Substitutions in a minibinder against an alphaproteobacterial mobile element protein

The starting design is an 81-residue minibinder that lays two helices against its target, a mobile element protein from Alphaproteobacteria.

Target sequence: MKQYAGIDVSLEYSSVCVVDADGCIVREAKVLSEPDALIAWFAEHGVAMERIGLEACPLSQWLYAGMTKADLAVELIETRHARAAFRTMPVKTDKKDARGIAQLMRLGWFRPVHCKSLPAQEVRALLTARKLIQGKLHDIE

Starting design: NHEDEVAKEALEEFREFMKIKKRIKRLLKNKKIKKKNKKLLRILKRLVDFLLNLIVDYLEELAKKDPKYQDMYDEAEKMLN

Structure prediction before any mutation:
Amino acid sequence: MKQYAGIDVSLEYSSVCVVDADGCIVREAKVLSEPDALIAWFAEHGVAMERIGLEACPLSQWLYAGMTKADLAVELIETRHARAAFRTMPVKTDKKDARGIAQLMRLGWFRPVHCKSLPAQEVRALLTARKLIQGKLHDIE
Amino acid sequence: NHEDEVAKEALEEFREFMKIKKRIKRLLKNKKIKKKNKKLLRILKRLVDFLLNLIVDYLEELAKKDPKYQDMYDEAEKMLN
């Protein structure tokens, strides 16, 4: 049976949601935000994803690069289209963001983006990533 | 032009990420940092290294298309090494 995943990326942990073809949630988890952890998690799950969605941003590009090398069916999706689709969905949590992305993967309601062509379009996202990393570093010190 | 602005901003972010990489390396040498936080610091360093290389790859592609970007690419590549 076809399954679809959405990943809501954060600096330390990413939220993962898997849905079936009917849109029912099969599994949810928080996974360390690094390629090896996500690759291992999907391998342990045991059912190949038809599509795995990530919103396009510098934080997700690292995960995308590693997951693509591991032959996972991962897609970077355009942020504006994803946010437009989310306006029809209620309530904001990290699990809901991953759930929404999983439904977009199931329904095919996304605009895919190529990873390496994005740095020019993602300079604001680079600044955002830097601020988040700097904030986390201050928390550690 | 629009591409020039993006390239300059990307190089500025590259310089800032290089400062962050130095800071992470210093923190990883600090024995008072908890094991949990050292694991997070190693993850952040890998992410920063990825972002630095992403900017270098972007500048390299620009320099291949237009020599006016060669100095920016050379600067970033030199700092990374």

The binder's first helix follows the target from A120 to E141, forming salt bridges with target R130 and E141. The connecting loop and the start of the second helix gather around target I140, and that helix continues across target W62, P58 and L126. All structures and binding changes described here are computational predictions, not laboratory measurements.

1. The first variant combines R23→T and I24→R in the first helix. Both original residues touch target L137, and R23 forms a salt bridge with target E141. The variant is predicted to bind worse than the starting design. T23 loses the bridge, and R24 finds no stable contact. Replacing a hydrophobic contact with a charged side chain may be costly, although the two effects are not separated.

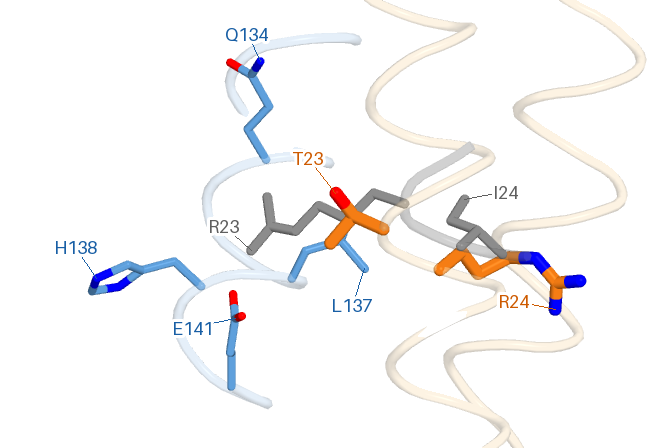
R23→T and I24→R near target L137 and E141, with old side chains gray, new ones orange and target residues blue. Throughout, dashed lines are the polar contacts of just the one model drawn; some don't hold up in repeat predictions, and the text doesn't count them.

2. L51→V and L54→F alter the second helix, where L51 rests on target P58 and L54 grazes target Q61. With both in place, the binder is predicted to underperform the starting design. F54 reaches target E122, V123 and L126, but V51 leaves P58 and binder F17 loses target L126. Valine may be too short for its site.

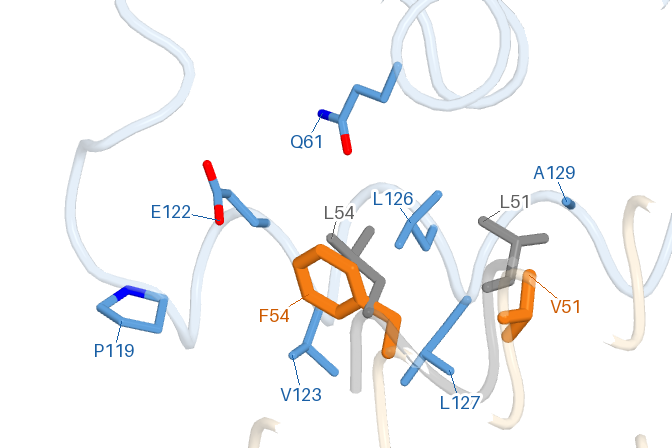
L51→V and L54→F near target Q61, E122, V123 and L126.

3. F50→I replaces a ring lying against target Q61 and W62, and L54→I changes the leucine at the edge of Q61. The complex is expected to form far less readily. No reliable binding arrangement emerges, so loss of aromatic packing is only a plausible explanation.

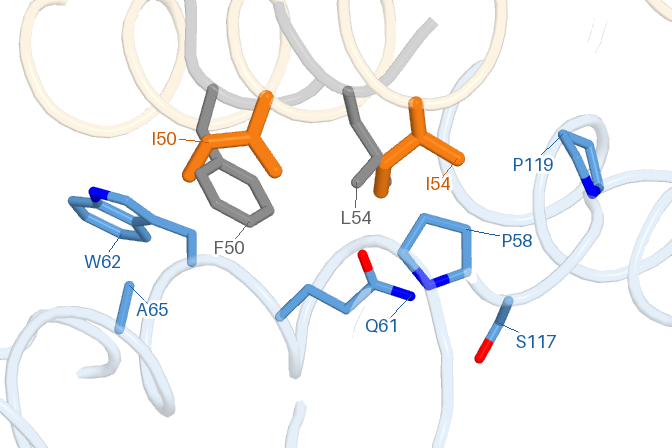
F50→I and L54→I near target P58, Q61 and W62.

4. R23→H changes the arginine that meets target L137 and E141, while K39→L changes a lysine skimming target L32. The pair is expected to leave affinity about intact. H23 hydrogen-bonds to E141 and L39 settles against L32, apparently with little net benefit, and neither is kept.

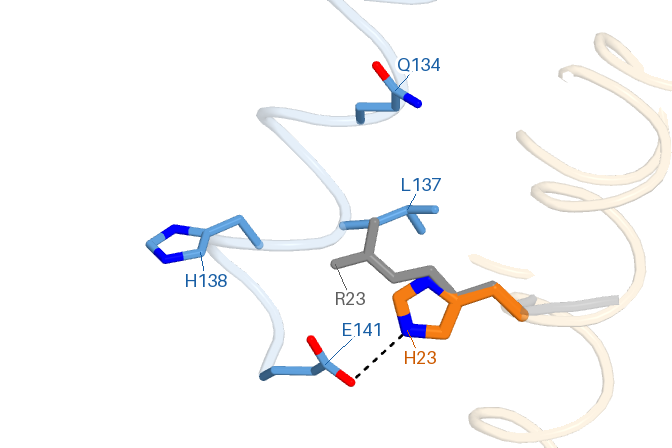
R23→H near target L137 and E141.

5. F17→I and I43→M affect one helix each: F17 lies against target L126 and R130, and I43 against target W62. The prediction is weaker binding. M43 adds target E34, but I17 only brushes R130, and binder R46 loses its salt bridge with target D36. The smaller residue at position 17 probably leaves useful surface uncovered.

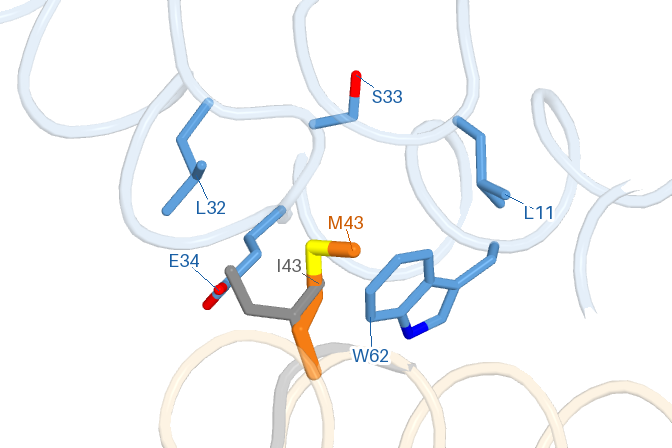
I43→M near target E34 and W62.

6. L54→M replaces the leucine that grazes target Q61, and E61→D shortens a binder glutamate with no lasting target contact. The variant is predicted to bind about as well as the starting design. M54 reaches target L126 while D61 stays unengaged, changes that seem too minor to matter here.

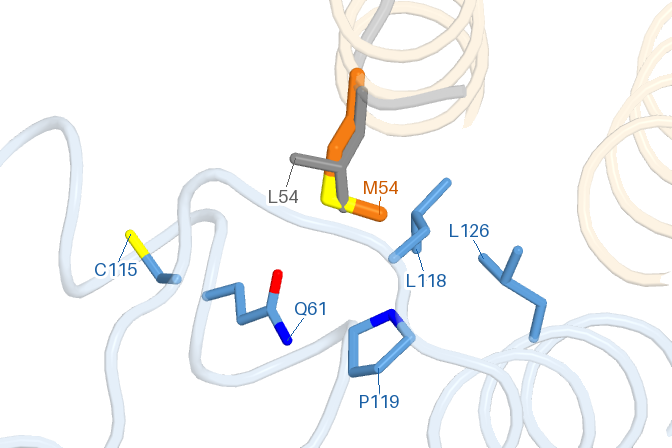
L54→M near target Q61, L118 and L126.

7. E16→D and R23→K preserve charge where E16 meets target R130 and R23 meets target L137 and E141. With these in place, the binder is predicted to roughly match the starting design. D16 forms a salt bridge with R130, and K23 keeps the one with E141 but leaves L137, suggesting an even trade.

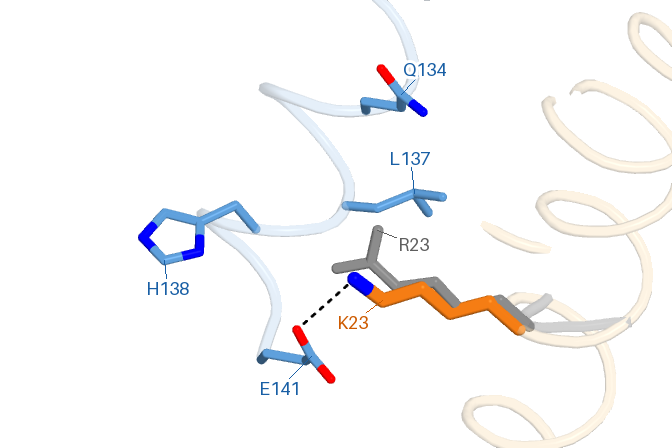
R23→K near target L137 and E141.

8. E16→K and L51→K put positive charges at positions touching target R130 and P58, respectively. The complex is expected to form less readily. K16 sits close to the like charge of R130. K51 hydrogen-bonds to target Q61 and the P58 backbone, and lies against target L126. Charge repulsion and partial burial of a lysine could each outweigh those bonds.

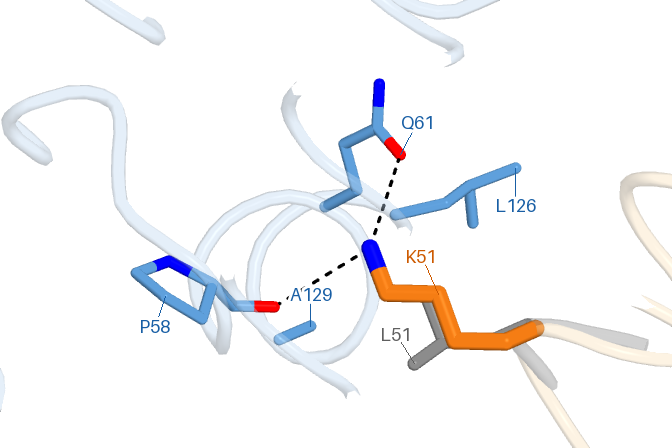
L51→K near target P58, Q61 and L126.

9. R23→D reverses the charge paired with target E141, and L54→I alters the light contact with target Q61. Affinity is expected to stay about the same. D23 retains only a glancing contact with target L137, while I54 meets target L118. The salt bridge appears dispensable, which points to I24→R as the likelier problem in variant 1.

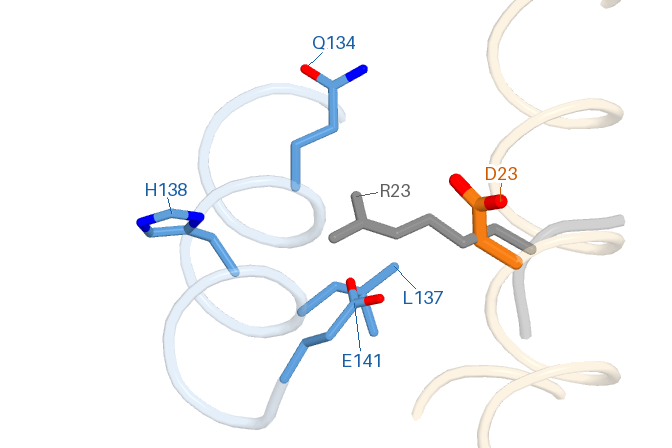
R23→D near target L137 and E141.

10. L44→Q changes a leucine loosely surrounded by target L11, I133, K136 and L137, and F50→Y adds a hydroxyl to the ring on target Q61 and W62. Predicted binding is worse. Y50 keeps both partners and adds target A65, Q44 remains loosely engaged, and binder L40 loses target I140. A polar amide may suit the largely hydrophobic surroundings of position 44 poorly, though tyrosine could share the cost.

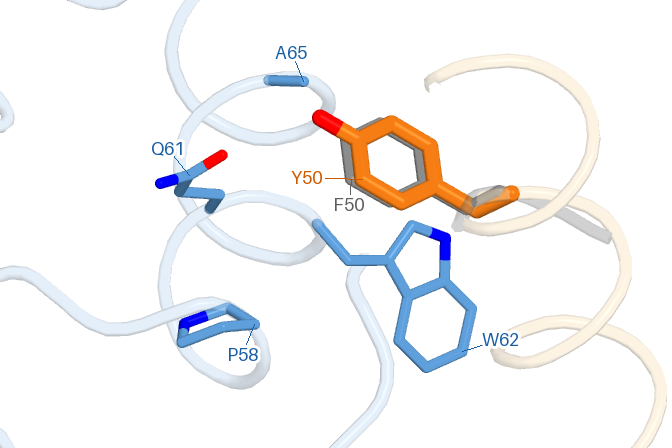
F50→Y near target Q61, W62 and A65.

11. L47→I and L54→I move the side-chain branch in two leucines, the first lying on target L59 and W62 and the second beside target Q61. The variant is predicted to bind far worse, and its placement on the target is uncertain. Because L54→I is tolerated in variant 9, the likely cause is position 47, which may need leucine's particular shape.

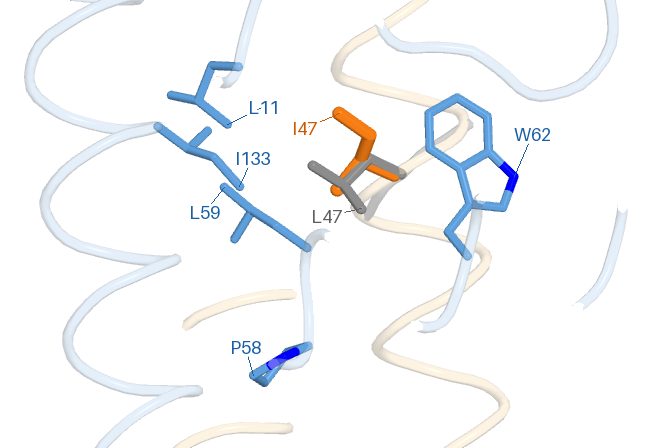
L47→I, overlaid on the earlier design's pose, near target L59 and W62.

12. L40→F and L51→F enlarge two second-helix leucines, one touching target E12 and I140 and the other target P58. With both in place, the binder is predicted to outperform the starting design. F40 adds target L11 and K136, and F51 adds target L126, A129 and I133. The rings probably fill space that leucine leaves open, though their separate contributions are unknown. This becomes the best design so far, and both substitutions are carried forward.

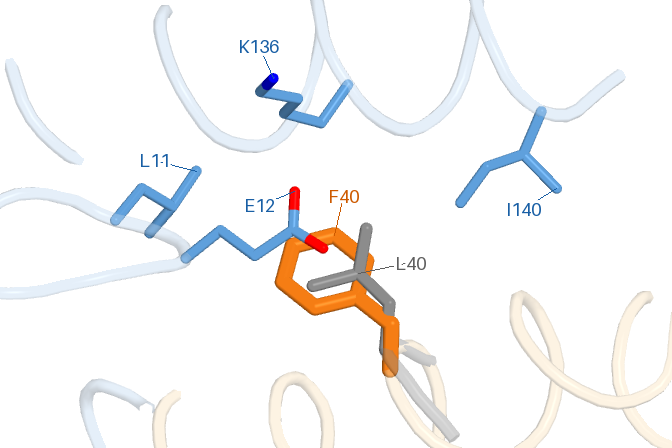
L40→F near target L11, E12, K136 and I140.

13. F17→M replaces the ring on target L126 and R130, and L27→F enlarges the residue on target E141. The complex is expected to form far less readily than with the best design so far. M17 keeps only R130, F27 adds target L137, and binder I33 loses target I140. As in variant 5, losing the ring at position 17 may matter, and the bulkier F27 could also disturb the loop.

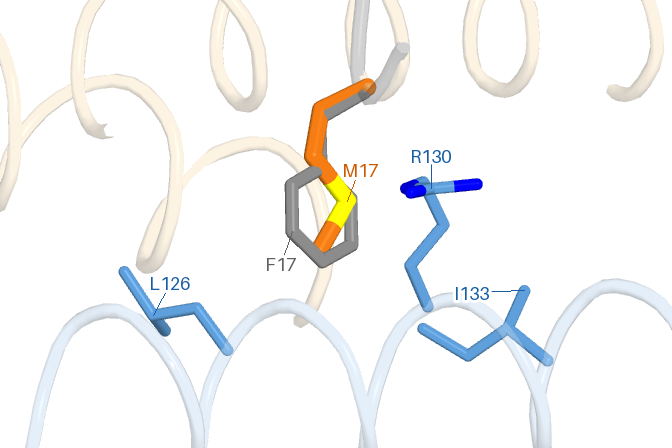
F17→M near target L126, R130 and I133.

14. F40→N changes the ring contacting target L11, E12, K136 and I140, while L54→F changes a leucine now resting on target L118. The pair is expected to lower affinity sharply. N40 only skims E12 and I140, whereas F54 keeps L118. Lost hydrophobic packing at position 40 is the simplest explanation, although F54 also appears in the unfavorable variant 2.

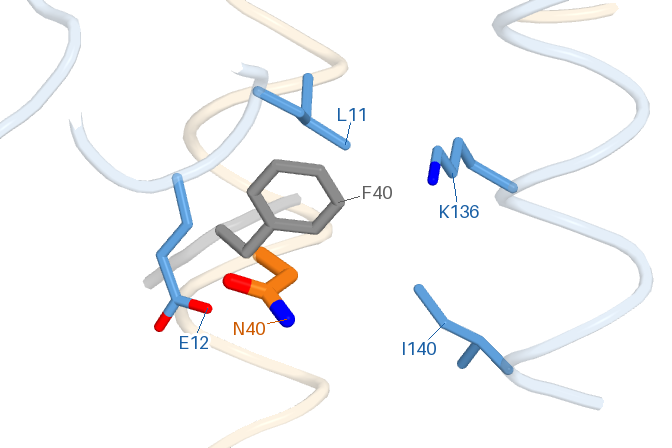
F40→N near target L11, E12, K136 and I140.

15. L28→I alters a first-helix residue without a stable target contact, and L54→M alters the leucine on target L118. Here the prediction is stronger binding. I28 remains unengaged and M54 still meets L118, so the contacts do not explain the gain. Both substitutions join F40 and F51 in the best design so far.

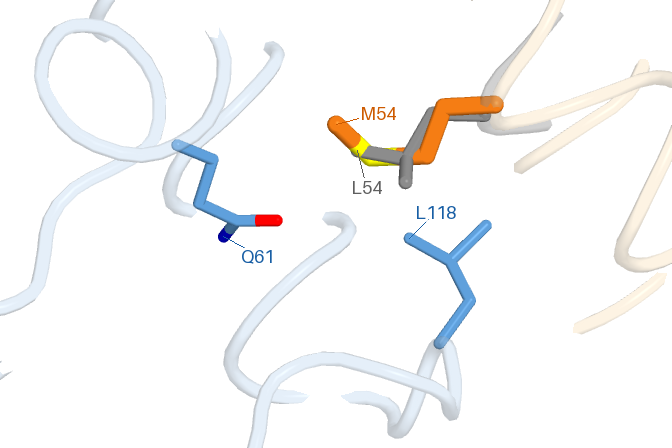
L54→M near target Q61 and L118.

16. E16→D shortens the residue on target R130, and F51→Y adds a hydroxyl to the ring among target P58, L126 and A129. The variant is predicted to bind worse. D16 gains a salt bridge with R130, and Y51 hydrogen-bonds to the P58 backbone. Since E16→D is tolerated in variant 7, burying the hydroxyl may cost more than its bond returns.

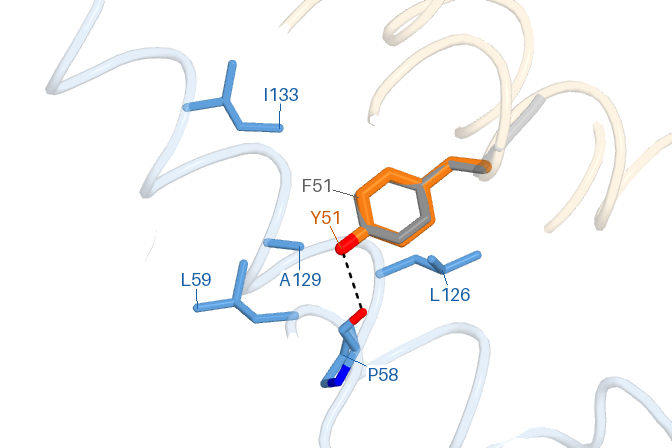
F51→Y near target P58, L126 and A129.

17. F40→Y modifies the ring on target L11, E12 and I140, and Y58→N replaces a binder tyrosine on target L118. With these in place, the binder is predicted to roughly match the best design so far. Y40 and N58 hydrogen-bond to the backbones of target L11 and L118, respectively, while binder L44 loses target I133 and L137. Gains and losses may cancel, and neither substitution is kept.

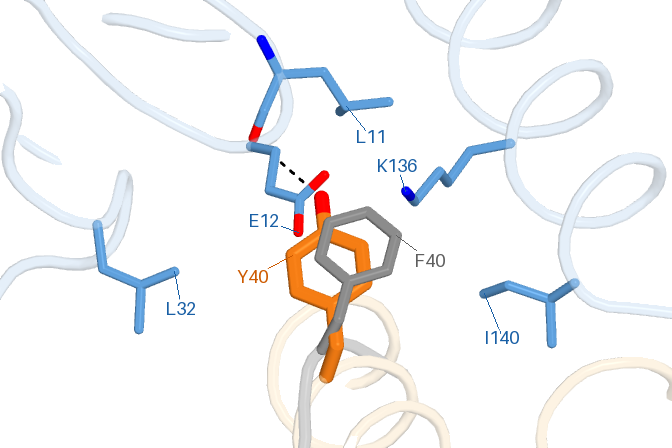
F40→Y near target L11, E12 and K136.

18. F17→Y alters the ring on target L126 and R130, and F50→L replaces the ring on target Q61, W62 and A65. The complex is expected to form far less readily. There is no dependable structure to interpret, but the resemblance to variant 3 suggests that losing the ring at position 50 contributes.

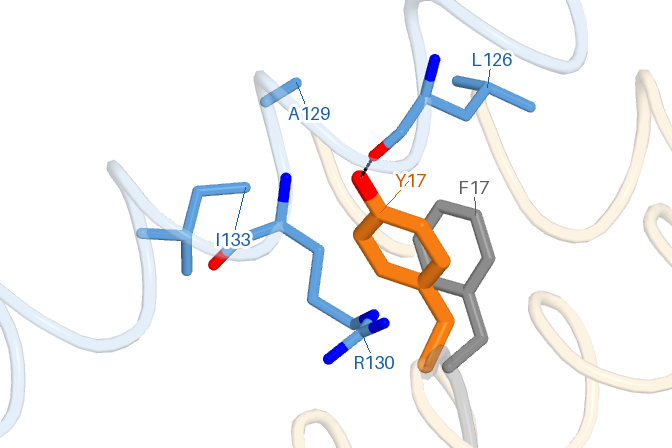
F17→Y near target L126, R130 and I133.

19. L27→I changes the leucine against target E141, and F50→M puts a flexible chain in place of the ring on target Q61, W62 and A65. The pair is expected to lower affinity greatly, and the binder cannot be placed with confidence. Methionine may lack the flat face needed against W62, although an effect of I27 cannot be excluded.

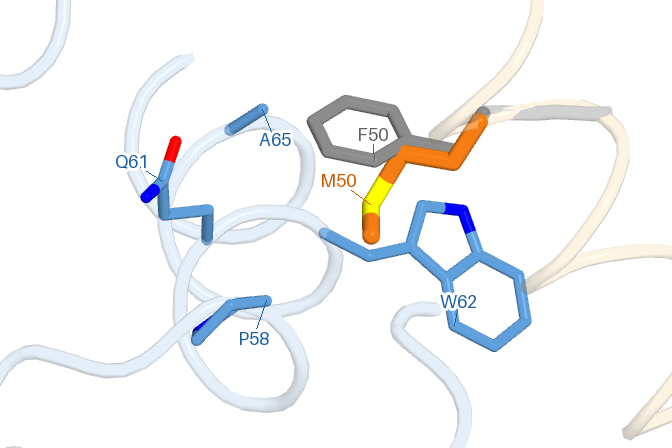
F50→M, overlaid on the earlier design's pose, near target Q61, W62 and A65.

The best design overall is variant 15, carrying L28→I, L40→F, L51→F and L54→M. It is predicted to bind far better than the starting design, and its interface is modelled with confidence.

Final design: NHEDEVAKEALEEFREFMKIKKRIKRLIKNKKIKKKNKKFLRILKRLVDFFLNMIVDYLEELAKKDPKYQDMYDEAEKMLN

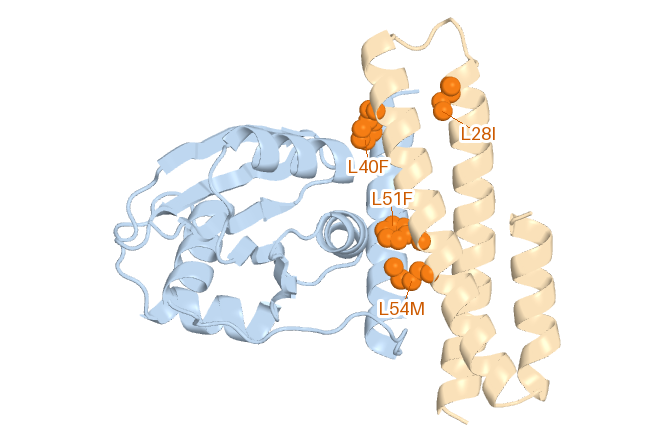
The final complex, with the target pale blue, the binder pale orange and side chains that differ from the start as orange spheres.

For this target, the predictions favor large hydrophobic side chains along the binder's second helix. F50 and L47 lie against target W62, F51 spans target P58 and L126, and F40 covers target L11, E12 and I140, at a position where tyrosine also appears acceptable. On the first helix, they favor keeping F17 against target L126 and R130, and a hydrophobic residue at position 24 against target L137. Methionine at position 54 is favored together with I28, for unclear reasons. Binder E13 and R46 supply salt bridges to target R130 and E34 but are never varied, while position 23 accepts either charge.

The predictions argue against nonaromatic residues at binder positions 17 and 50, isoleucine at 47, a small polar residue at 40, a short, charged or hydroxyl-bearing side chain at 51, and positive charge beside target R130. Because every substitution is made as part of a pair, these preferences remain inferences. Overall, well-fitted hydrophobic packing accompanies better predicted binding more often than added hydrogen bonds or salt bridges do.